# A nanobody against the molecular chaperone Hsp20

The binder covers a patch of Hsp20 formed mainly by two strand segments and an adjoining acidic loop. The patch offers backbone for hydrogen bonding, hydrophobic side chains for packing and several charged groups. All complexes here are models, and every binding outcome is a prediction drawn from them, not a measurement.

Target sequence: MIRELGRSLGNTVMETVGRAASRVQERRPLPVDLLESEDAFLAVFDAPGATSSDVQVRFDDDAVEVRIDRFRDFYEGFEMLVPGRGLSLDGRVSLPEDAAVDPDEADATLRRNGTLEVRIPKDGDESEMHVEAESTDIEDIEESTETTEDTDAPEA

Starting nanobody: QVQLVESGGGLVQAGGSLKVSCAASGRINSRWIIAWFRQAPGKEREFVSGILSGNLKFYADSVKGRFTISRDNTKNTVSLQMDSLKPEDTAVYYCAADGNSPWLSTGPEAYDYWGQGTQVTVSS

A model of the two together, with the target as the first chain:
């Protein structure tokens, strides 16, 4: 009787500590790297357990958002003592404020290694850059191009 | 009320291509999320690809680089171009739609409307 009461209290404490730890994980945003190439931005989120979980993604001109709703598997013959893993996880990354992007061509992929990759192409530059690169070897136009950085106007 | 009708399934040899299409009727617009799921015999329905309002596209890792999703808002059609097909791609392909959320989900429970499915069979 006293041993069983003490064990029951001990299990309750462990469970309470586990739930507190899981809530801490759920409050912290998923880690994300934001990368940039000549033609695109790439957001790489940690997406732990996402291969067996409900993944949700949205994008607007300002940011990429990710939600993961995962669940615990059943392990026959085992009893949960510490439910310490968070089940509802979120991530967000904002693009640079001067970014000109083409959201119509964005794509996302959940990778087998547990990362979610979101690629967001840059807006309208690829054809003009190729043409501009070919035309620049025609002649050295000395320093008439020093005003080249005033074109970060947002699209309407 | 929304109705979804898939078309374009069939039999194809491994390495071949197919395009499946989903025609939507009713009150649907570019803000609706359309997703493709597939179900092989004896398996659970699994996410293949989806397209969010504003054209963000999501692909399962197993199909990335081989499948391409696209939307034609003038015809209310979402298509899945399937290239480099493998026998493992053999399944019934279902179109699903959701108009109530800004989130594209890989979970089938997030979708209120479903088509009847179209069979894709990839022979070796």

Residues are numbered sequentially along each chain, without an antibody numbering scheme. At the start, the binder's CDR2 loop pairs its backbone with target A106 and A108, while CDR3 pairs with target V55 and V57. Framework residues D61 and K64 form salt bridges with target R111 and D107, respectively. Each variant is made from the working design, the best so far, and compared with it.

## 1. Position 54

G to S at position 54, in CDR2, is predicted to bind better and becomes the working design. Like glycine, serine only grazes target P103 and D104, though it also brushes F59. Nearby, binder N55 gains a hydrogen bond to the target D104 backbone, and binder D61 gains a salt bridge with target R112, while binder L56 leaves target D107. The benefit may therefore be indirect.

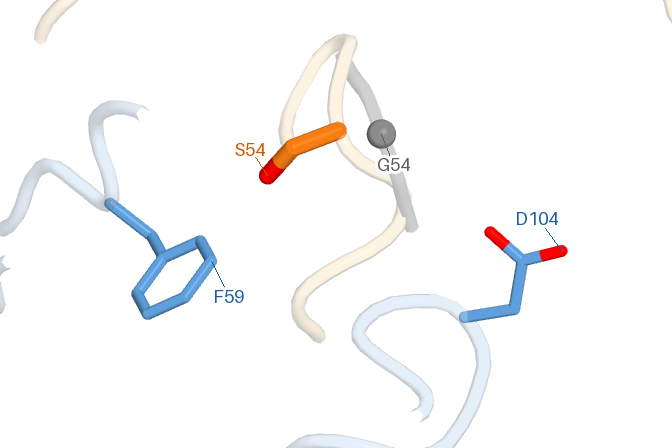
G to S at position 54 near target F59 and D104, with the old side chain gray, the new one orange and target residues blue. Throughout, dashed lines are the polar contacts of just the one model drawn; the discussion ignores those that don't recur across predictions.

## 2. Position 57

K to R at position 57 leaves predicted binding about the same and is not kept. Both CDR2 side chains are long and positive, and both residues hydrogen bond to the backbone of target D104, A106 and A108. Arginine adds no salt bridge here, despite the acidic surroundings.

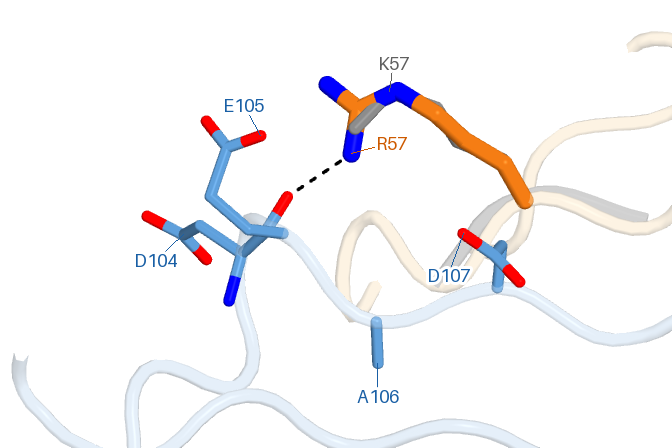
K to R at position 57, with target D104, E105, A106 and D107.

## 3. Positions 56, 102, 104 and 107

The variant combining L to F at position 56, P to A at 102, L to S at 104 and G to R at 107 is strongly disfavored by the calculation. No reliable placement emerges, so its contacts are unknown. Previously, binder L56 packed against target F59 and A106, P102 rested on target R58, L104 paired with the target V57 backbone, and G107 grazed target S53. With both loops altered, no single substitution can be blamed.

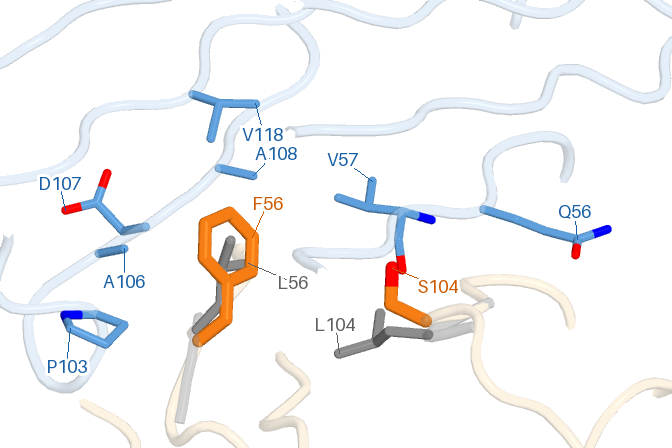
L to F at position 56 and L to S at 104, overlaid on the earlier pose near target Q56, V57, A106 and A108.

## 4. Positions 54, 59, 104 and 107

With S to D at position 54, Y to N at 59, L to Y at 104 and G to T at 107, the binder is predicted to bind far worse. The model cannot settle on a complex. Aspartate would bring negative charge near target D104, and asparagine removes the ring that lay against target D107. Either could hurt, as could the added bulk in CDR3.

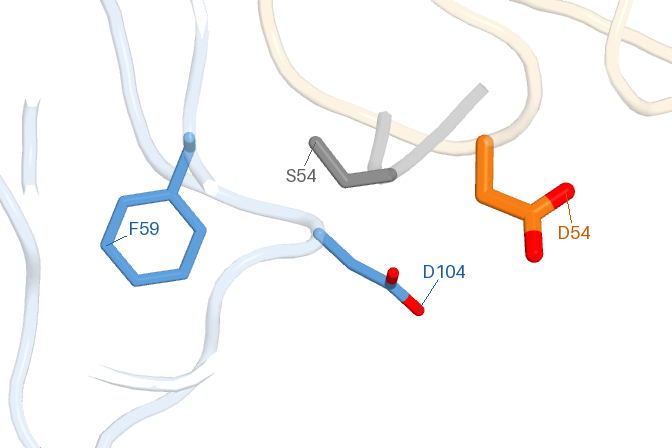
S to D at position 54, overlaid on the earlier pose beside target F59 and D104.

## 5. Positions 102 and 103

The calculation heavily disfavors P to D at position 102 together with W to N at 103, and yields no dependable pose. In the working design, binder P102 rests on target R58, and W103 spreads across target Q56 to R58 and E65 to R67. Small polar side chains probably cannot replace that broad packing, and losing proline may also loosen CDR3.

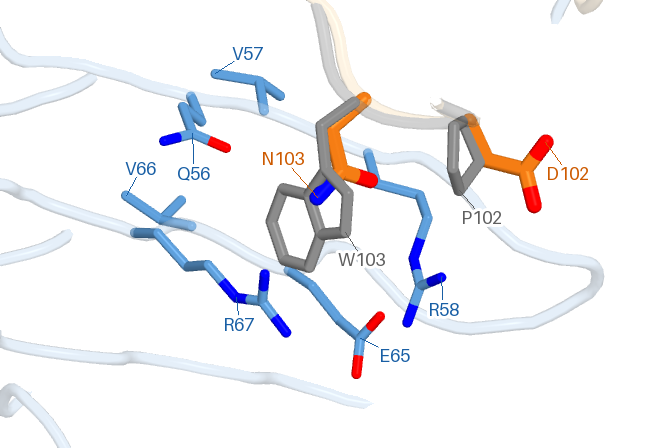
P to D at position 102 and W to N at 103, overlaid on the earlier pose near target Q56, R58, E65 and R67.

## 6. Positions 59, 102, 104 and 106

Y to R at position 59, P to A at 102, L to F at 104 and T to L at 106 are together predicted to bind much worse. The binder's placement is uncertain. Binder Y59, L104 and T106 paired with the backbone of target A108, V57 and V55, respectively, and T106 also hydrogen bonded to target S52 and D54. New side chains could disturb this pairing, but the cause is unresolved.

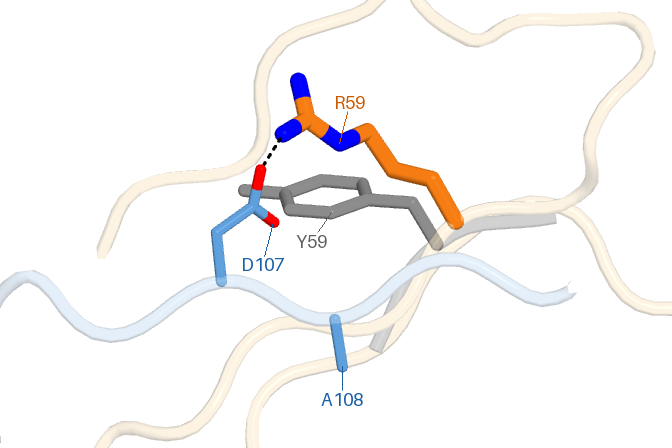
Y to R at position 59, with target D107 and A108.

## 7. Position 103

W to F at position 103 makes little difference to predicted binding, so the working design stands. Phenylalanine covers nearly the same target surface, including Q56, R58, E65 and R67, but misses V66. Elsewhere, binder D61 loses its salt bridge with target R112. A smaller aromatic ring appears sufficient.

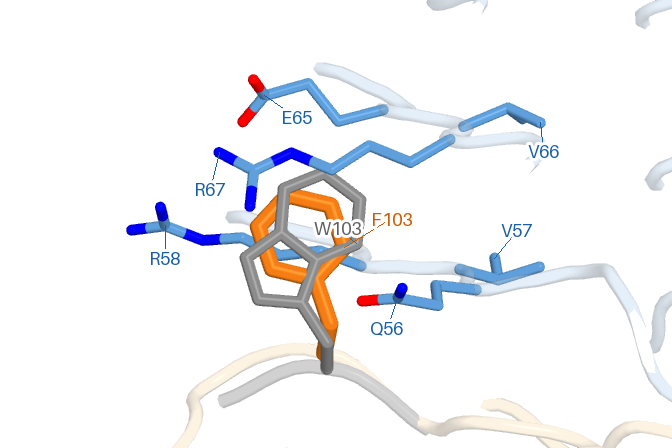
W to F at position 103, against target Q56 to R58 and E65 to R67.

## 8. Positions 58 and 106

Pairing F to S at position 58 with T to Y at 106 is disfavored by the calculation. Binder F58 packed against target V55, V57, A108, T109 and L116, whereas serine reaches only A108, adding a hydrogen bond to its backbone. Tyrosine takes over much of the hydrophobic patch and reaches target L110, but loses threonine's hydrogen bonds to target S52 and D54. Filling the patch from CDR3 apparently does not offset the combined losses.

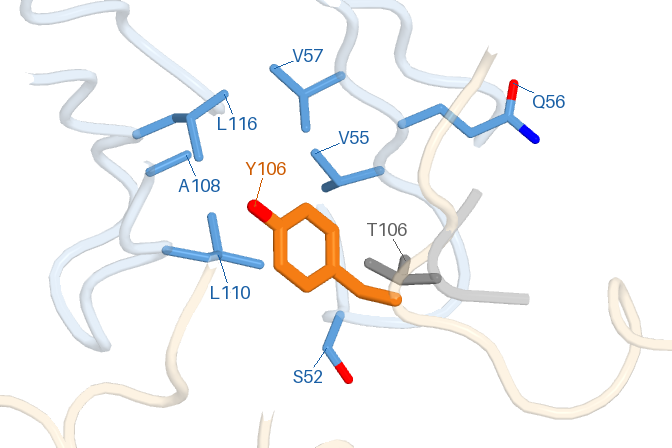
T to Y at position 106, near target S52, V55, V57, L110 and L116.

## 9. Position 107

G to R at position 107 is predicted to bind far worse. Glycine lightly touched target S53, and arginine merely brushes target D69 without forming a salt bridge. These contacts do not explain so large a drop. CDR3 may need glycine's small size or backbone freedom, which would also fit the earlier variants carrying arginine or threonine here.

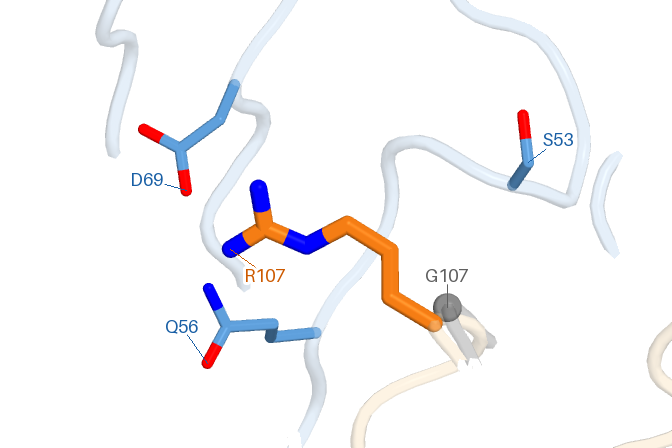
G to R at position 107, with target S53, Q56 and D69.

## 10. Positions 55 and 56

N to V at position 55 with L to I at 56 is strongly disfavored, and the modeled complex is unreliable. Binder N55 hydrogen bonded to the target D104 backbone, which a valine side chain cannot do. Isoleucine branches closer to the backbone than leucine and may fit poorly against target F59 and A106. The two effects cannot be separated.

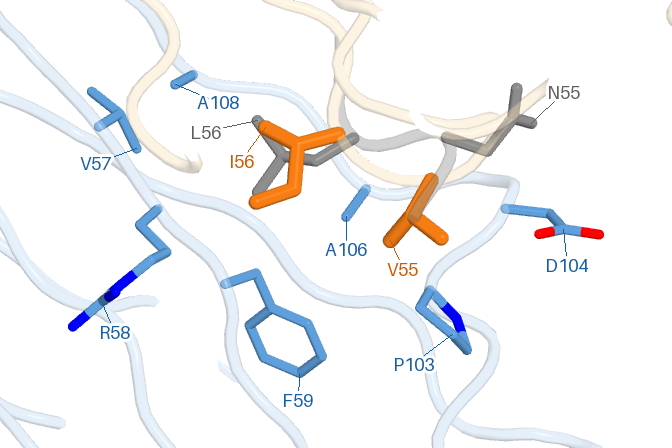
N to V at position 55 and L to I at 56, overlaid on the earlier pose near target F59, D104 and A106.

## 11. Positions 52, 55, 103 and 106

Combining L to F at position 52, N to H at 55, W to Q at 103 and T to N at 106 gives a variant predicted to bind much worse. No trustworthy pose results. The substitutions alter residues that touched target R58, D104 and V55. Losing the aromatic ring at binder position 103 is a plausible contributor, as in variant 5, though neither variant isolates it.

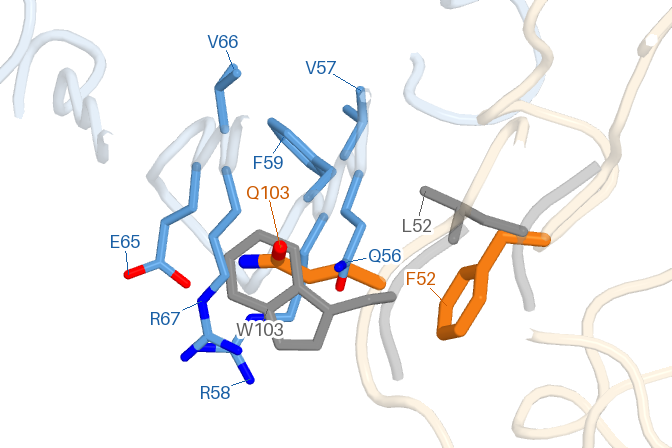
W to Q at position 103 and L to F at 52, overlaid on the earlier pose near target Q56, R58, F59 and R67.

## 12. Positions 57, 58, 103 and 106

K to R at position 57, F to L at 58, W to F at 103 and T to V at 106 are together favored by the calculation. All four enter the working design.

Binder R57 now forms salt bridges with target E105 and D107. Binder L58 touches only target A108 and T109, while V106 trades threonine's polar contacts for packing on target D54, V55 and L110, keeping the backbone pairing with V55. Binder F103 retains most of tryptophan's footprint, and Y59 gains a backbone hydrogen bond with target L110.

The substitutions at 57 and 103 were each neutral alone, so the gain probably involves 58, 106 or the combination. Smaller hydrophobic side chains may let the backbones pair more fully.

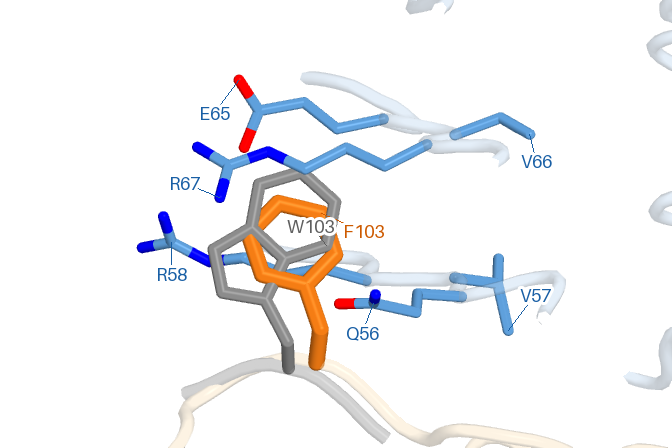
W to F at position 103, with target Q56 to R58 and E65 to R67.

## 13. Position 57

The calculation strongly disfavors R to I at position 57 and cannot place the binder with confidence. Isoleucine cannot reproduce arginine's salt bridges with target E105 and D107 or its side-chain hydrogen bonding. Since lysine also served here, the acidic loop seems to suit a long, positive hydrogen-bond donor.

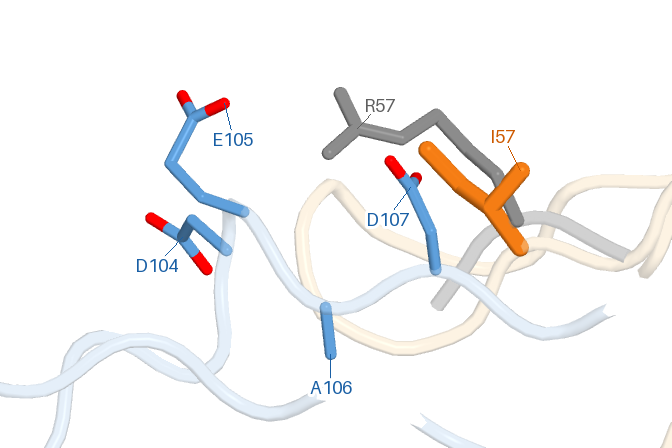
R to I at position 57, overlaid on the earlier pose beside target D104, E105, A106 and D107.

## 14. Position 56

With L to Y at position 56, the binder is predicted to bind far worse and has no well-defined pose. Leucine sat among target V57, F59, A106 and D107, where a rigid ring with a hydroxyl may not fit. The earlier variants containing phenylalanine or isoleucine here are consistent with a site selective for shape.

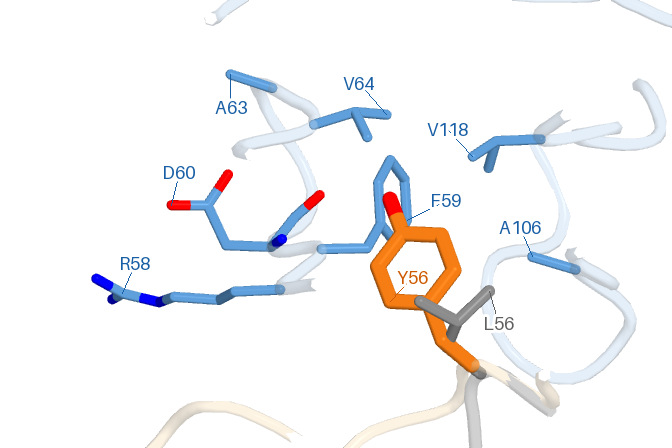
L to Y at position 56, overlaid on the earlier pose near target F59, V64, A106 and V118.

## 15. Position 31

R to K at position 31 is neither favored nor disfavored to any clear degree, and is not kept. This CDR1 position makes no persistent target contact with either residue, and the charge is unchanged.

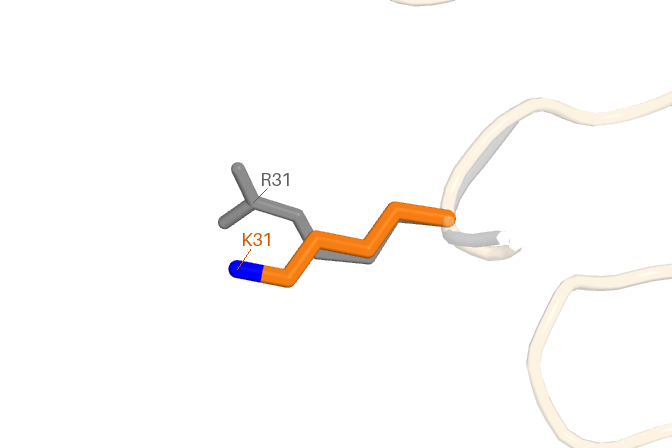
R to K at position 31, with the old binder overlaid on the new pose and no target residue close enough to draw.

## 16. Positions 52 and 54

L to D at position 52 with S to G at 54 is predicted to bind better, and both are kept. Binder L52 packed on target R58, whereas aspartate makes no lasting contact. Glycine gives up serine's hydrogen bond to the target F59 backbone. Meanwhile, binder L56 shifts from target F59 to R58, N55 regains its bond to the target D104 backbone, and R57 loses its salt bridge with target D107.

The contacts do not clearly explain the gain, though longer-range attraction between the aspartate and target R58 is possible. Since serine helped in variant 1, the preference at position 54 may depend on its neighbors.

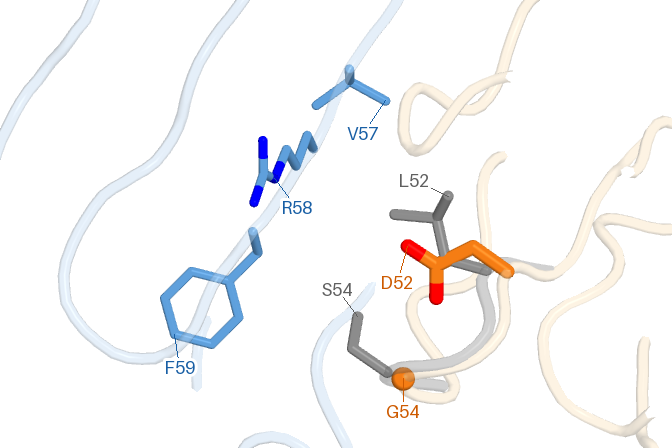
L to D at position 52 and S to G at 54, with target V57, R58 and F59.

## The final design

Variant 16 is the best overall. It is predicted to bind far better than the starting nanobody, with a confidently modeled interface. It carries L to D at position 52, K to R at 57, F to L at 58, W to F at 103 and T to V at 106, while position 54 is back to glycine.

Final sequence: QVQLVESGGGLVQAGGSLKVSCAASGRINSRWIIAWFRQAPGKEREFVSGIDSGNLRLYADSVKGRFTISRDNTKNTVSLQMDSLKPEDTAVYYCAADGNSPFLSVGPEAYDYWGQGTQVTVSS

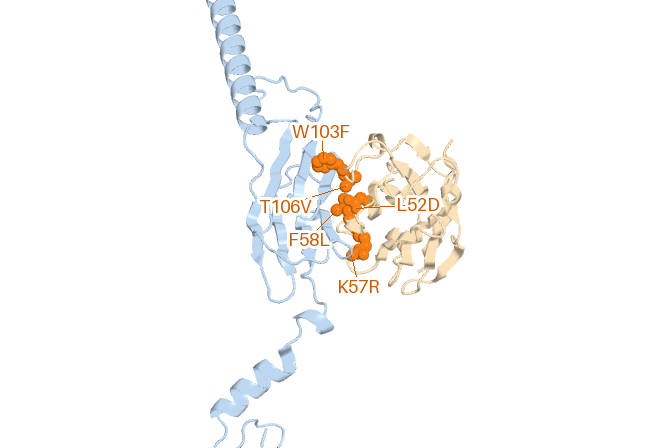
The whole final complex, with the target pale blue, the binder pale orange and side chains that differ from the start as orange spheres.

## What this target wants

The predictions favor a binder that pairs with both strand segments. Binder positions 57 and 59 bond to the backbone of target A106, A108 and L110, and positions 104 and 106 to that of target V57 and V55.

In CDR2, they favor leucine at 56 and a long, positive side chain at 57 facing the acidic loop, with N55 bonding to target D104. In CDR3, they favor an aromatic ring at 103 over target Q56, R58, E65 and R67, and glycine at 107. Leucine at 58 with valine at 106, and aspartate at 52 with glycine at 54, are supported only within combinations. Binder D61, K64 and S105 contact target R111, D107 and D54, respectively, but remain untested.

The clearest substitutions to avoid, each strongly disfavored alone, are tyrosine at 56, isoleucine at 57 and arginine at 107. Polar replacements at 103, serine at 58 with tyrosine at 106, and changes at 55, 59, 102 or 104 also warrant caution, although they appear only in disfavored variants with several substitutions.